Nanobody variants against a peptidase A2 domain-containing protein

The target was a peptidase A2 domain-containing protein from Acidimicrobiales.

Target sequence: MPPTWEYPHEDLGEPVHVDGSPVLRPVVPLIVTAGMPAVLGVIDSGSPISVANADLFALLGIDIDLDQPAYGIPLSVGGGFERTPVFLVDLELRPPAGIDQANARWSLHLGARRRWRLPFAVLLGQRGWFDSFPTRIDATSSTVELPGSAAARK

Starting nanobody, numbered sequentially along the chain: EVQLQESGGGLVQAGGSLRLSCAASGRTSSIYGIGWFRQAPGKEREFVAEIKWSSDTTYYADSVKGRFTISRDNAKNTVYLQMNSLKPEDTAVYYCAATVKGFAVSHYWGQGTQVTVSS

Here is the predicted structure of the unmutated complex.
């Protein structure tokens, strides 16, 4: 039985503090392409979809202006709606420190967001993360967990 | 911006040891982690090891576990890669790279340092 994959919440440098302490976020390390450093993904059960910094898509070999997206999602931008292109991509999840398992590779629909200003690269929502990984988020212990068996499967 | 400078590469016999250094300067508060990558001639660059900037959490490629140790000296903003029991297969240019918060300008690389392991 593979062990549970447990990640600590992380301080992303966001300005929100409670009692002098930063509010930590549920974060996982993602490999976008081999030979490059991991990027940070934030787990967000309140997001219906997964989106990422548009700049990430070049590392996936995707030209977001020229390549055919799987579909588009209208998003509100400056008082009007702007379509966000969504691509089917593969990402890898790096196991927690001390876990002797391979990276978990999985496919997801990922929207490309221009003018990204967040201190992480990927927002992982209901579509893209929770439909692939059973997930427990516990802010009292500052951990996010998924079964190692779910990571071993696609 | 973050600047990274590697040092410590060289020629060493198989079974020997070498320590690489990666000194970080500039906006180091944006760093999440520092990693080592290596690229041999004709091969793709591969992950070697990583350490989180603010903790002792470390990650290693399977090919180096038990032989290489990554560590950090917070006072010097420097990350070290101690390489023991070196094999000819470890011959490569070694690069340090910073994982930073956000993505748009987030990957900072050093120039690389050559490690050559003779049999």
């Amino acid at each position: 039985m593979p062990p549970t994959w447990e990640y600590p919440h992380e301080d992303l440098g966001e300005p929100v503090h409670v009692d002098g302490s930063p509010v930590l976020r549920p974060v996982v390390p993602l490999i976008v392409t081999a030979g490059m450093p991991a990027v940070l993904g934030v787990i967000d059960s309140g997001s219906p979809i997964s989106v990422a910094n548009a700049d990430l898509f070049a590392l996936l070999g995707i030209d977001i202006d020229l390549d055919q997206p799987a579909y588009g999602i209208p998003l509100s931008v400056g008082g009007g709606f702007e379509r966000t292109p969504v691509f089917l991509v593969d990402l890898e999840l790096r196991p927690p420190a001390g876990i002797d398992q391979a990276n978990a590779r999985w496919s997801l629909h990922l929207g490309a967001r221009r003018r990204w200003r967040l201190p992480f690269a990927v927002l992982l929502g209901q579509r893209g993360w929770f439909d692939s990984f059973p997930t427990r988020i516990d802010a009292t212990s500052s951990t996010v967990e998924l079964p190692g068996s779910a990571a071993a499967r696609k | 911006e973050v600047q990274l400078q590697e040092s410590g590469g060289g020629l060493v016999q198989a079974g020997g040891s070498l320590r690489l250094s990666c000194a970080a300067s500039g906006r180091t508060s944006s760093i999440y982690g520092i990693g080592w990558f290596r690229q041999a001639p004709g091969k793709e660059r591969e992950f070697v090891a990583e350490i989180k900037w603010s903790s002792d959490t470390t990650y290693y490629a399977d090919s180096v576990k038990g032989r290489f140790t990554i560590s950090r000296d917070n006072a010097k903003n420097t990350v070290y890669l101690q390489m023991n029991s070196l094999k000819p297969e470890d011959t490569a240019v070694y690069y340090c790279a910073a994982t930073v918060k956000g993505f748009a300008v987030s990957h900072y690389w050093g120039q690389g340092t050559q490690v050559t392991v003779s049999s």

All structures and binding effects here were computed rather than measured, and could be mistaken.

1. With I34->M, F103->E and H107->Q, the binder's predicted affinity fell. Q107 lay against the target's M36 and P37, as histidine had, and position 34 made no lasting contact. E103 lost a light touch on target N53, and binder T99 traded its hydrogen bond to the target's A38 backbone for packing on P37. The starting design remained the incumbent.

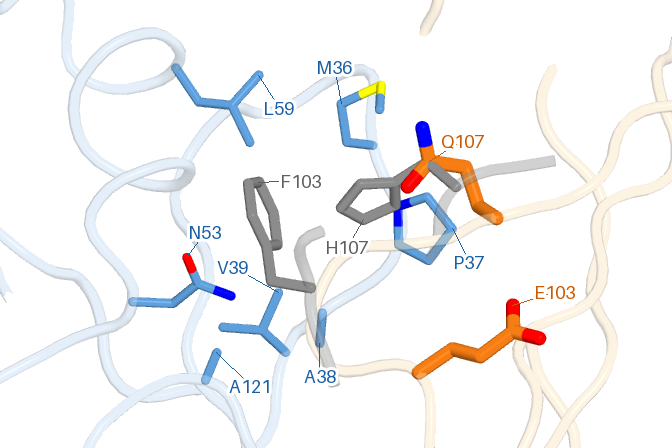
H107->Q and F103->E near target M36, P37 and N53, with old side chains gray, new ones orange and target residues blue. These views use one predicted model apiece and draw its polar contacts as dashes; only those that persist from model to model count as bonds in the text.

2. What Y59->F, A98->Y, T99->E and G102->Q produced was much weaker predicted binding. The variant could not be placed reliably. Binder T99 had bonded to the target's A38 backbone and G102 had skirted target L118 to F120, so larger side chains may have crowded the interface.

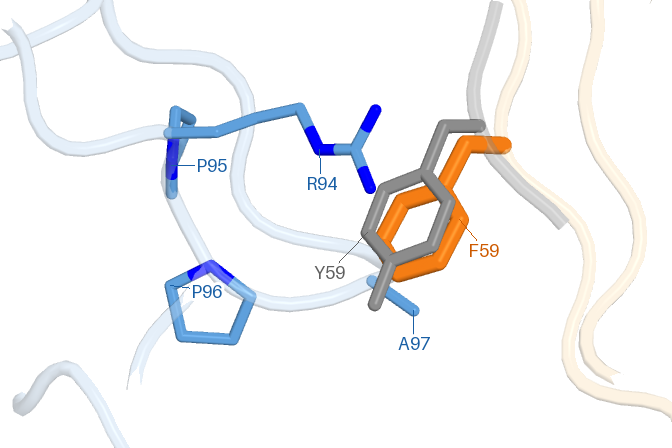
Y59->F beside target R94 to A97.

3. In terms of predicted binding, Y59->W, A104->T, S106->M and H107->P made the binder far superior to the incumbent. In CDR2, W59 kept tyrosine's packing on target R94 and A97 and added a hydrogen bond to the P95 backbone. In CDR3, M106 reached the target's hydrophobic M36 and L59, where serine had made no steady contact. P107 still covered target M36 and P37, perhaps stiffening the loop. T104 made no stable contact, but binder F103 now engaged target N53, R117 and L118. All four mutations were carried forward, their separate contributions unknown.

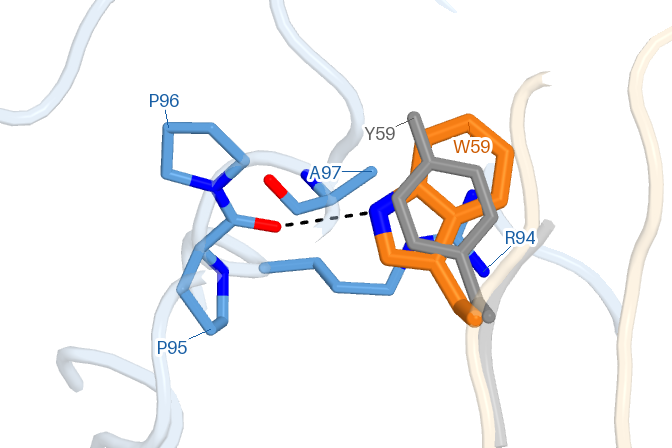
Y59->W beside target R94 to A97.

4. In our computational screen, W59->L with P107->L was predicted to weaken binding sharply. No dependable complex emerged. Leucine lacks both the indole that bonded to the target's P95 backbone and the proline ring that rested on target M36 and P37, so hydrophobicity alone seemed insufficient.

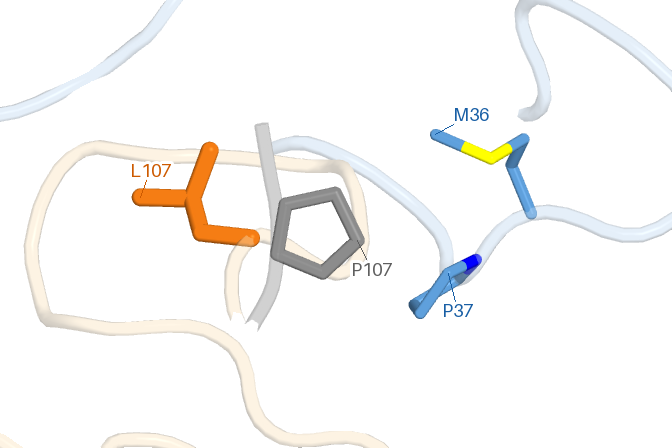
P107->L, overlaid on the earlier pose, near target M36 and P37.

5. Next to the incumbent, the variant with Y32->W, T57->F, T58->I and M106->V was predicted to bind about equally well. In CDR1, W32 kept the hydrogen bond to target E10 and the packing on L40. F57 gained packing on target P8 and A97, while I58 stayed peripheral. The shorter V106 lost hold of target M36 and L59. Gains and losses may have cancelled, and the incumbent stayed.

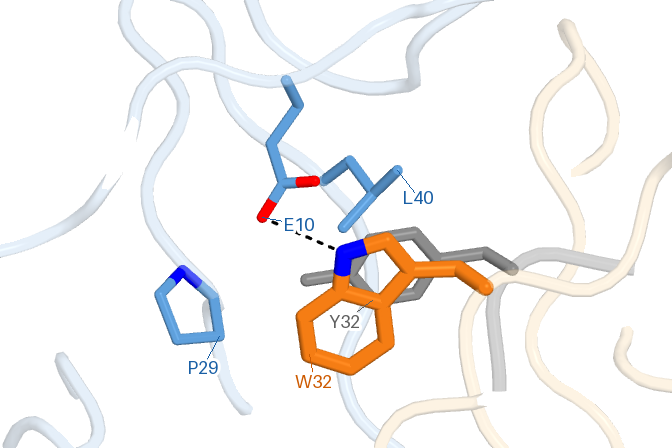
Y32->W near target E10, P29 and L40.

6. With T58->L, V105->Q and P107->I, predicted affinity dropped steeply. The binding position became uncertain. Binder V105 had packed on target N53, D55 and L56, where polar glutamine may have fitted poorly, and the proline against target M36 and P37 was gone again.

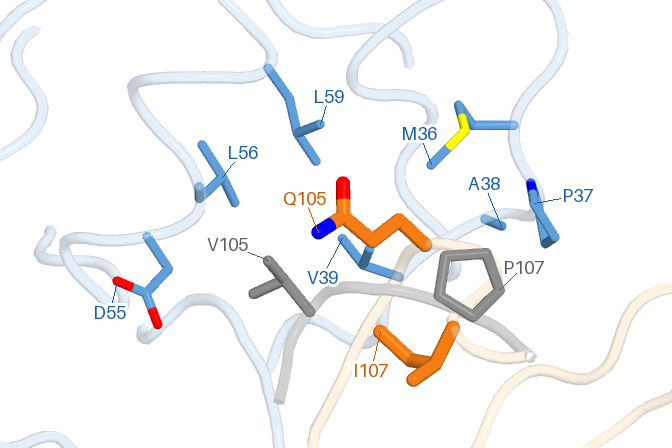
V105->Q and P107->I, overlaid on the earlier pose, near target M36, P37, D55 and L56.

7. What D56->G, W59->Y, T99->L and P107->N yielded was far weaker modelled binding. No trustworthy structure resulted. Binder D56 had made no steady contact, but the other mutations removed groups that bonded to the backbone of target P95 and A38 or packed on M36 and P37. Any of those losses could have mattered.

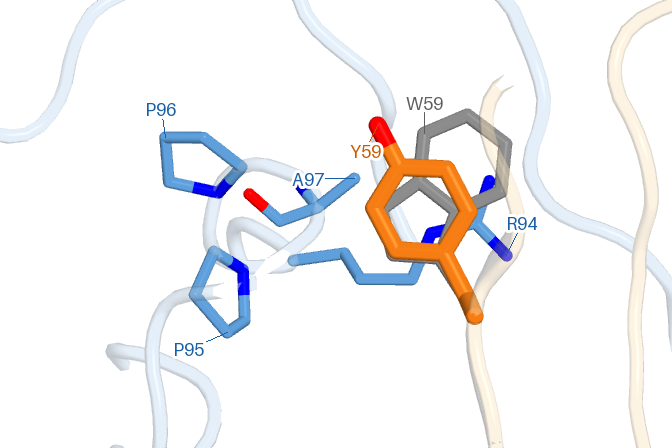
W59->Y, overlaid on the earlier pose, near target R94 to A97.

8. For target binding, K52->P, T99->G and P107->N presumably made the binder far inferior to the incumbent. P52 lost the salt bridge to target E10, G99 lost the hydrogen bond to target A38, and N107 held target M36 but not P37. Binder Y32 also left E10 for the backbone of target A38 and V39, suggesting that K52 had helped organize that edge.

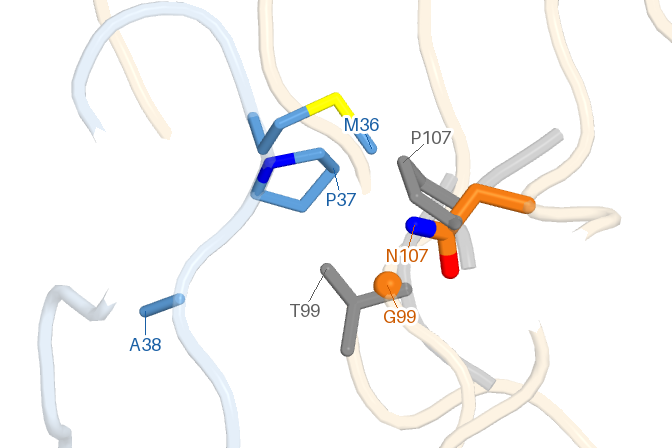
P107->N and T99->G beside target M36, P37 and A38.

9. Our screen predicted that W59->Y, V100->L, F103->E and M106->Y would greatly weaken binding. The modelled complex was unreliable. The binder gave up the tryptophan that bonded to target P95, and an acid replaced the ring that had packed on target R117 and L118. The binder's P107 was intact, so keeping it was not enough.

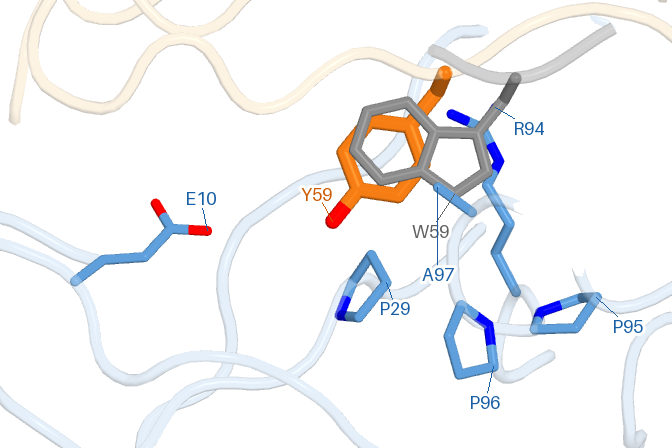
W59->Y near target E10 and R94 to A97.

10. Compared with the incumbent, the E50->N, P107->A variant was predicted to bind much worse. It found no convincing placement. Neutral asparagine could not reproduce the salt bridge from binder E50 to target R94, and alanine offered target M36 and P37 less surface than proline. Either could have been responsible.

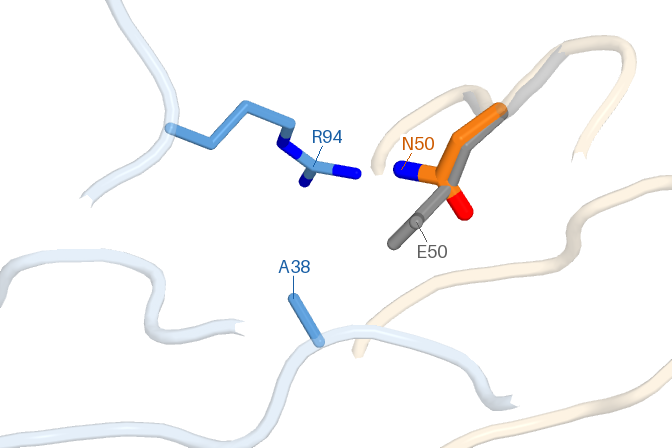
E50->N, overlaid on the earlier pose, near target A38 and R94.

11. With T57->G, K101->R and V105->L, predicted affinity rose. Binder K101 had only packed on target L12, whereas R101 lay along D11 to G13, forming a salt bridge with D11 and a hydrogen bond to its backbone. Arginine's broad, charged head plausibly suited this acidic loop. The longer L105 kept target D55 and L56 and exchanged N53 for the hydrophobic L59. G57, like threonine, only grazed target A97. Binder T104 also took over from F103 in bonding to target N53. This variant became the incumbent.

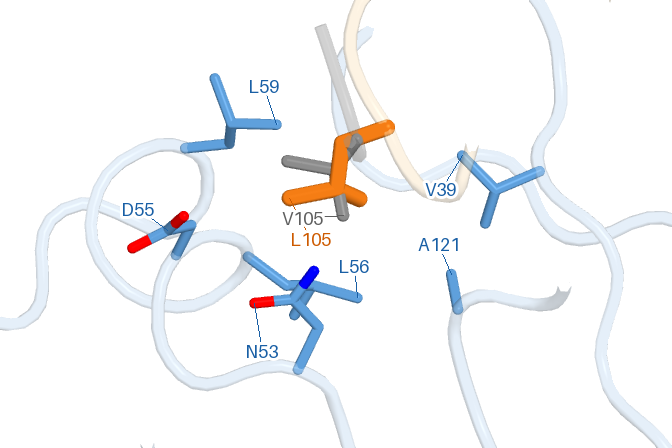
V105->L near target N53, D55, L56 and L59.

12. What G57->I, R101->S and F103->Y gave was weaker predicted binding. Short, neutral S101 lost the interactions with target D11 and only brushed L12, the likeliest cause. Y103 gained packing on target V39 and I57 remained marginal, while binder T104 lost target N53 and W116.

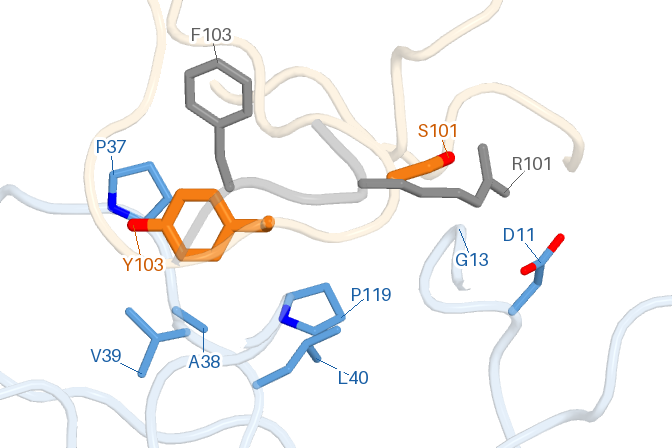
F103->Y and R101->S near target D11, G13 and V39.

13. In terms of expected binding, E50->W, G57->V, A97->V and R101->H left the binder far inferior to the incumbent. Its position on the target could not be resolved. Tryptophan removed the binder's acidic partner for target R94, and histidine, shorter than arginine and mostly neutral, was probably a poor partner for target D11.

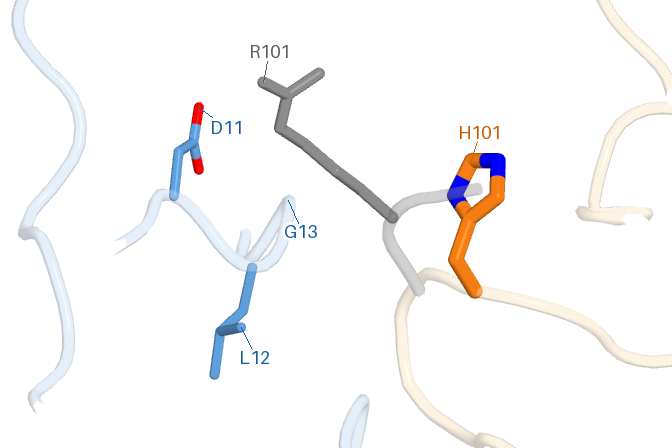
R101->H beside target D11, L12 and G13.

14. In our screen, R101->G with L105->Y was predicted to weaken binding severely. G101 lost the target's D11 to G13 loop altogether. The bulkier Y105 still packed on target D55 and L56, but met N53 instead of L59. Binder T104 and M106 also lost contacts, suggesting a wider disturbance of CDR3.

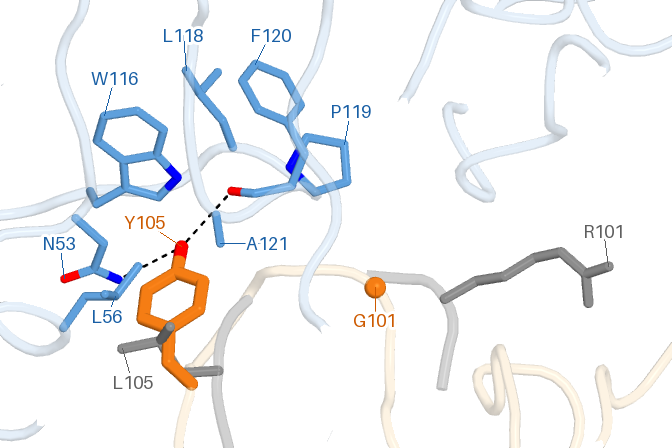
L105->Y and R101->G near target N53, L56, P119 and F120.

15. Next to the incumbent, the G33->E, F103->Q variant was predicted to bind better. Binder G33 had made no steady contact, but E33 formed a salt bridge with target R94, joining binder E50 at that positive charge. Q103, like the phenylalanine by this stage, only skimmed the target near P119. Binder E50 gained contacts with target P37 and A38, and T104 swapped its bond to target N53 for a backbone bond with A121. The added charge pair probably helped, although binder K65 lost its salt bridge to target D100. Both mutations were kept.

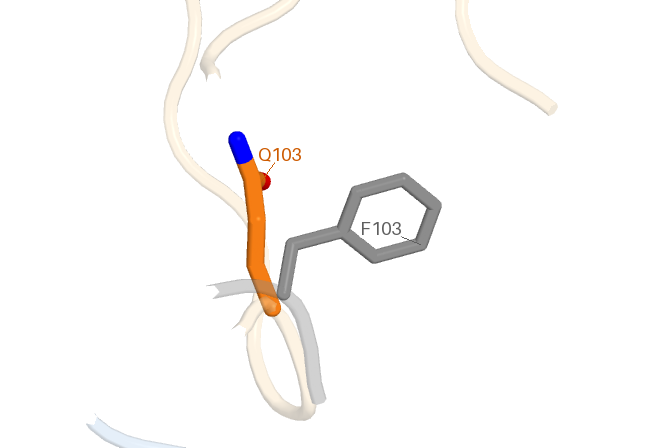
F103->Q, with no target residue close enough to be drawn.

16. With T104->G and M106->Y, predicted affinity stayed about where it was. G104 lost threonine's packing on target W116 and R117 and the backbone bond with A121. Y106 left target M36 but packed on and hydrogen-bonded to D55, perhaps compensating. The incumbent was retained.

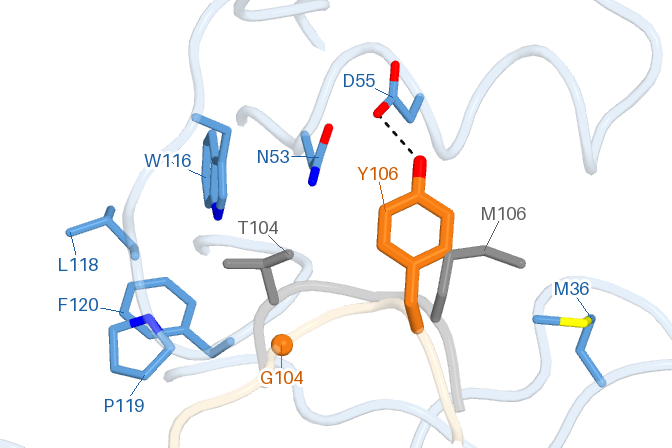
T104->G and M106->Y near target M36, D55 and W116.

The best design was variant 15, which had a confidently modelled interface and was predicted to bind far better than the start. It carried G33->E, T57->G, Y59->W, K101->R, F103->Q, A104->T, V105->L, S106->M and H107->P.

Final sequence: EVQLQESGGGLVQAGGSLRLSCAASGRTSSIYEIGWFRQAPGKEREFVAEIKWSSDGTWYADSVKGRFTISRDNAKNTVYLQMNSLKPEDTAVYYCAATVRGQTLMPYWGQGTQVTVSS

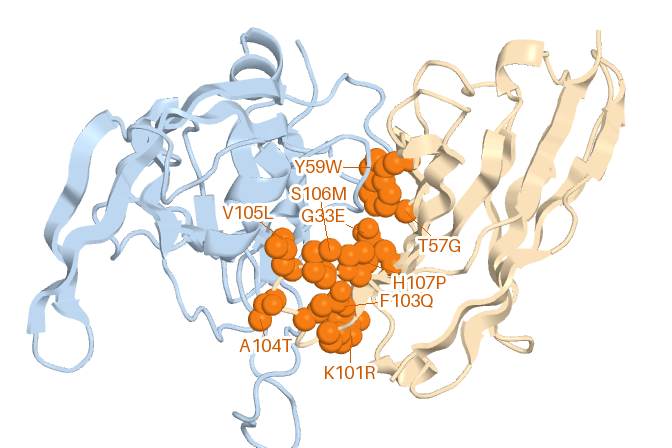
The final complex, with the target pale blue, the binder pale orange and side chains that differ from the start as orange spheres.

Because mutations always came in groups, the preferences at single positions were inferences. The predictions favored matched charges: binder E33 and E50 against target R94, and binder K52 and R101 against the acidic E10 and D11 loop, with an aromatic hydrogen-bond donor at binder position 32. They also favored W59 over the target's R94 to A97 loop, and nonpolar cover for target M36 and P37 from binder P107, M106 and framework F37 and W109. Binder L105 suited the helical patch at target L56 and L59, while T99 sat by target P37 and T104 by W116 and R117.

Binder positions 57, 104 and 106 appeared more forgiving. The predictions argued against neutralizing the binder's E50 or K52, shortening R101, or replacing W59, T99 or P107 once they were in place, since every variant that did so was computed to bind worse.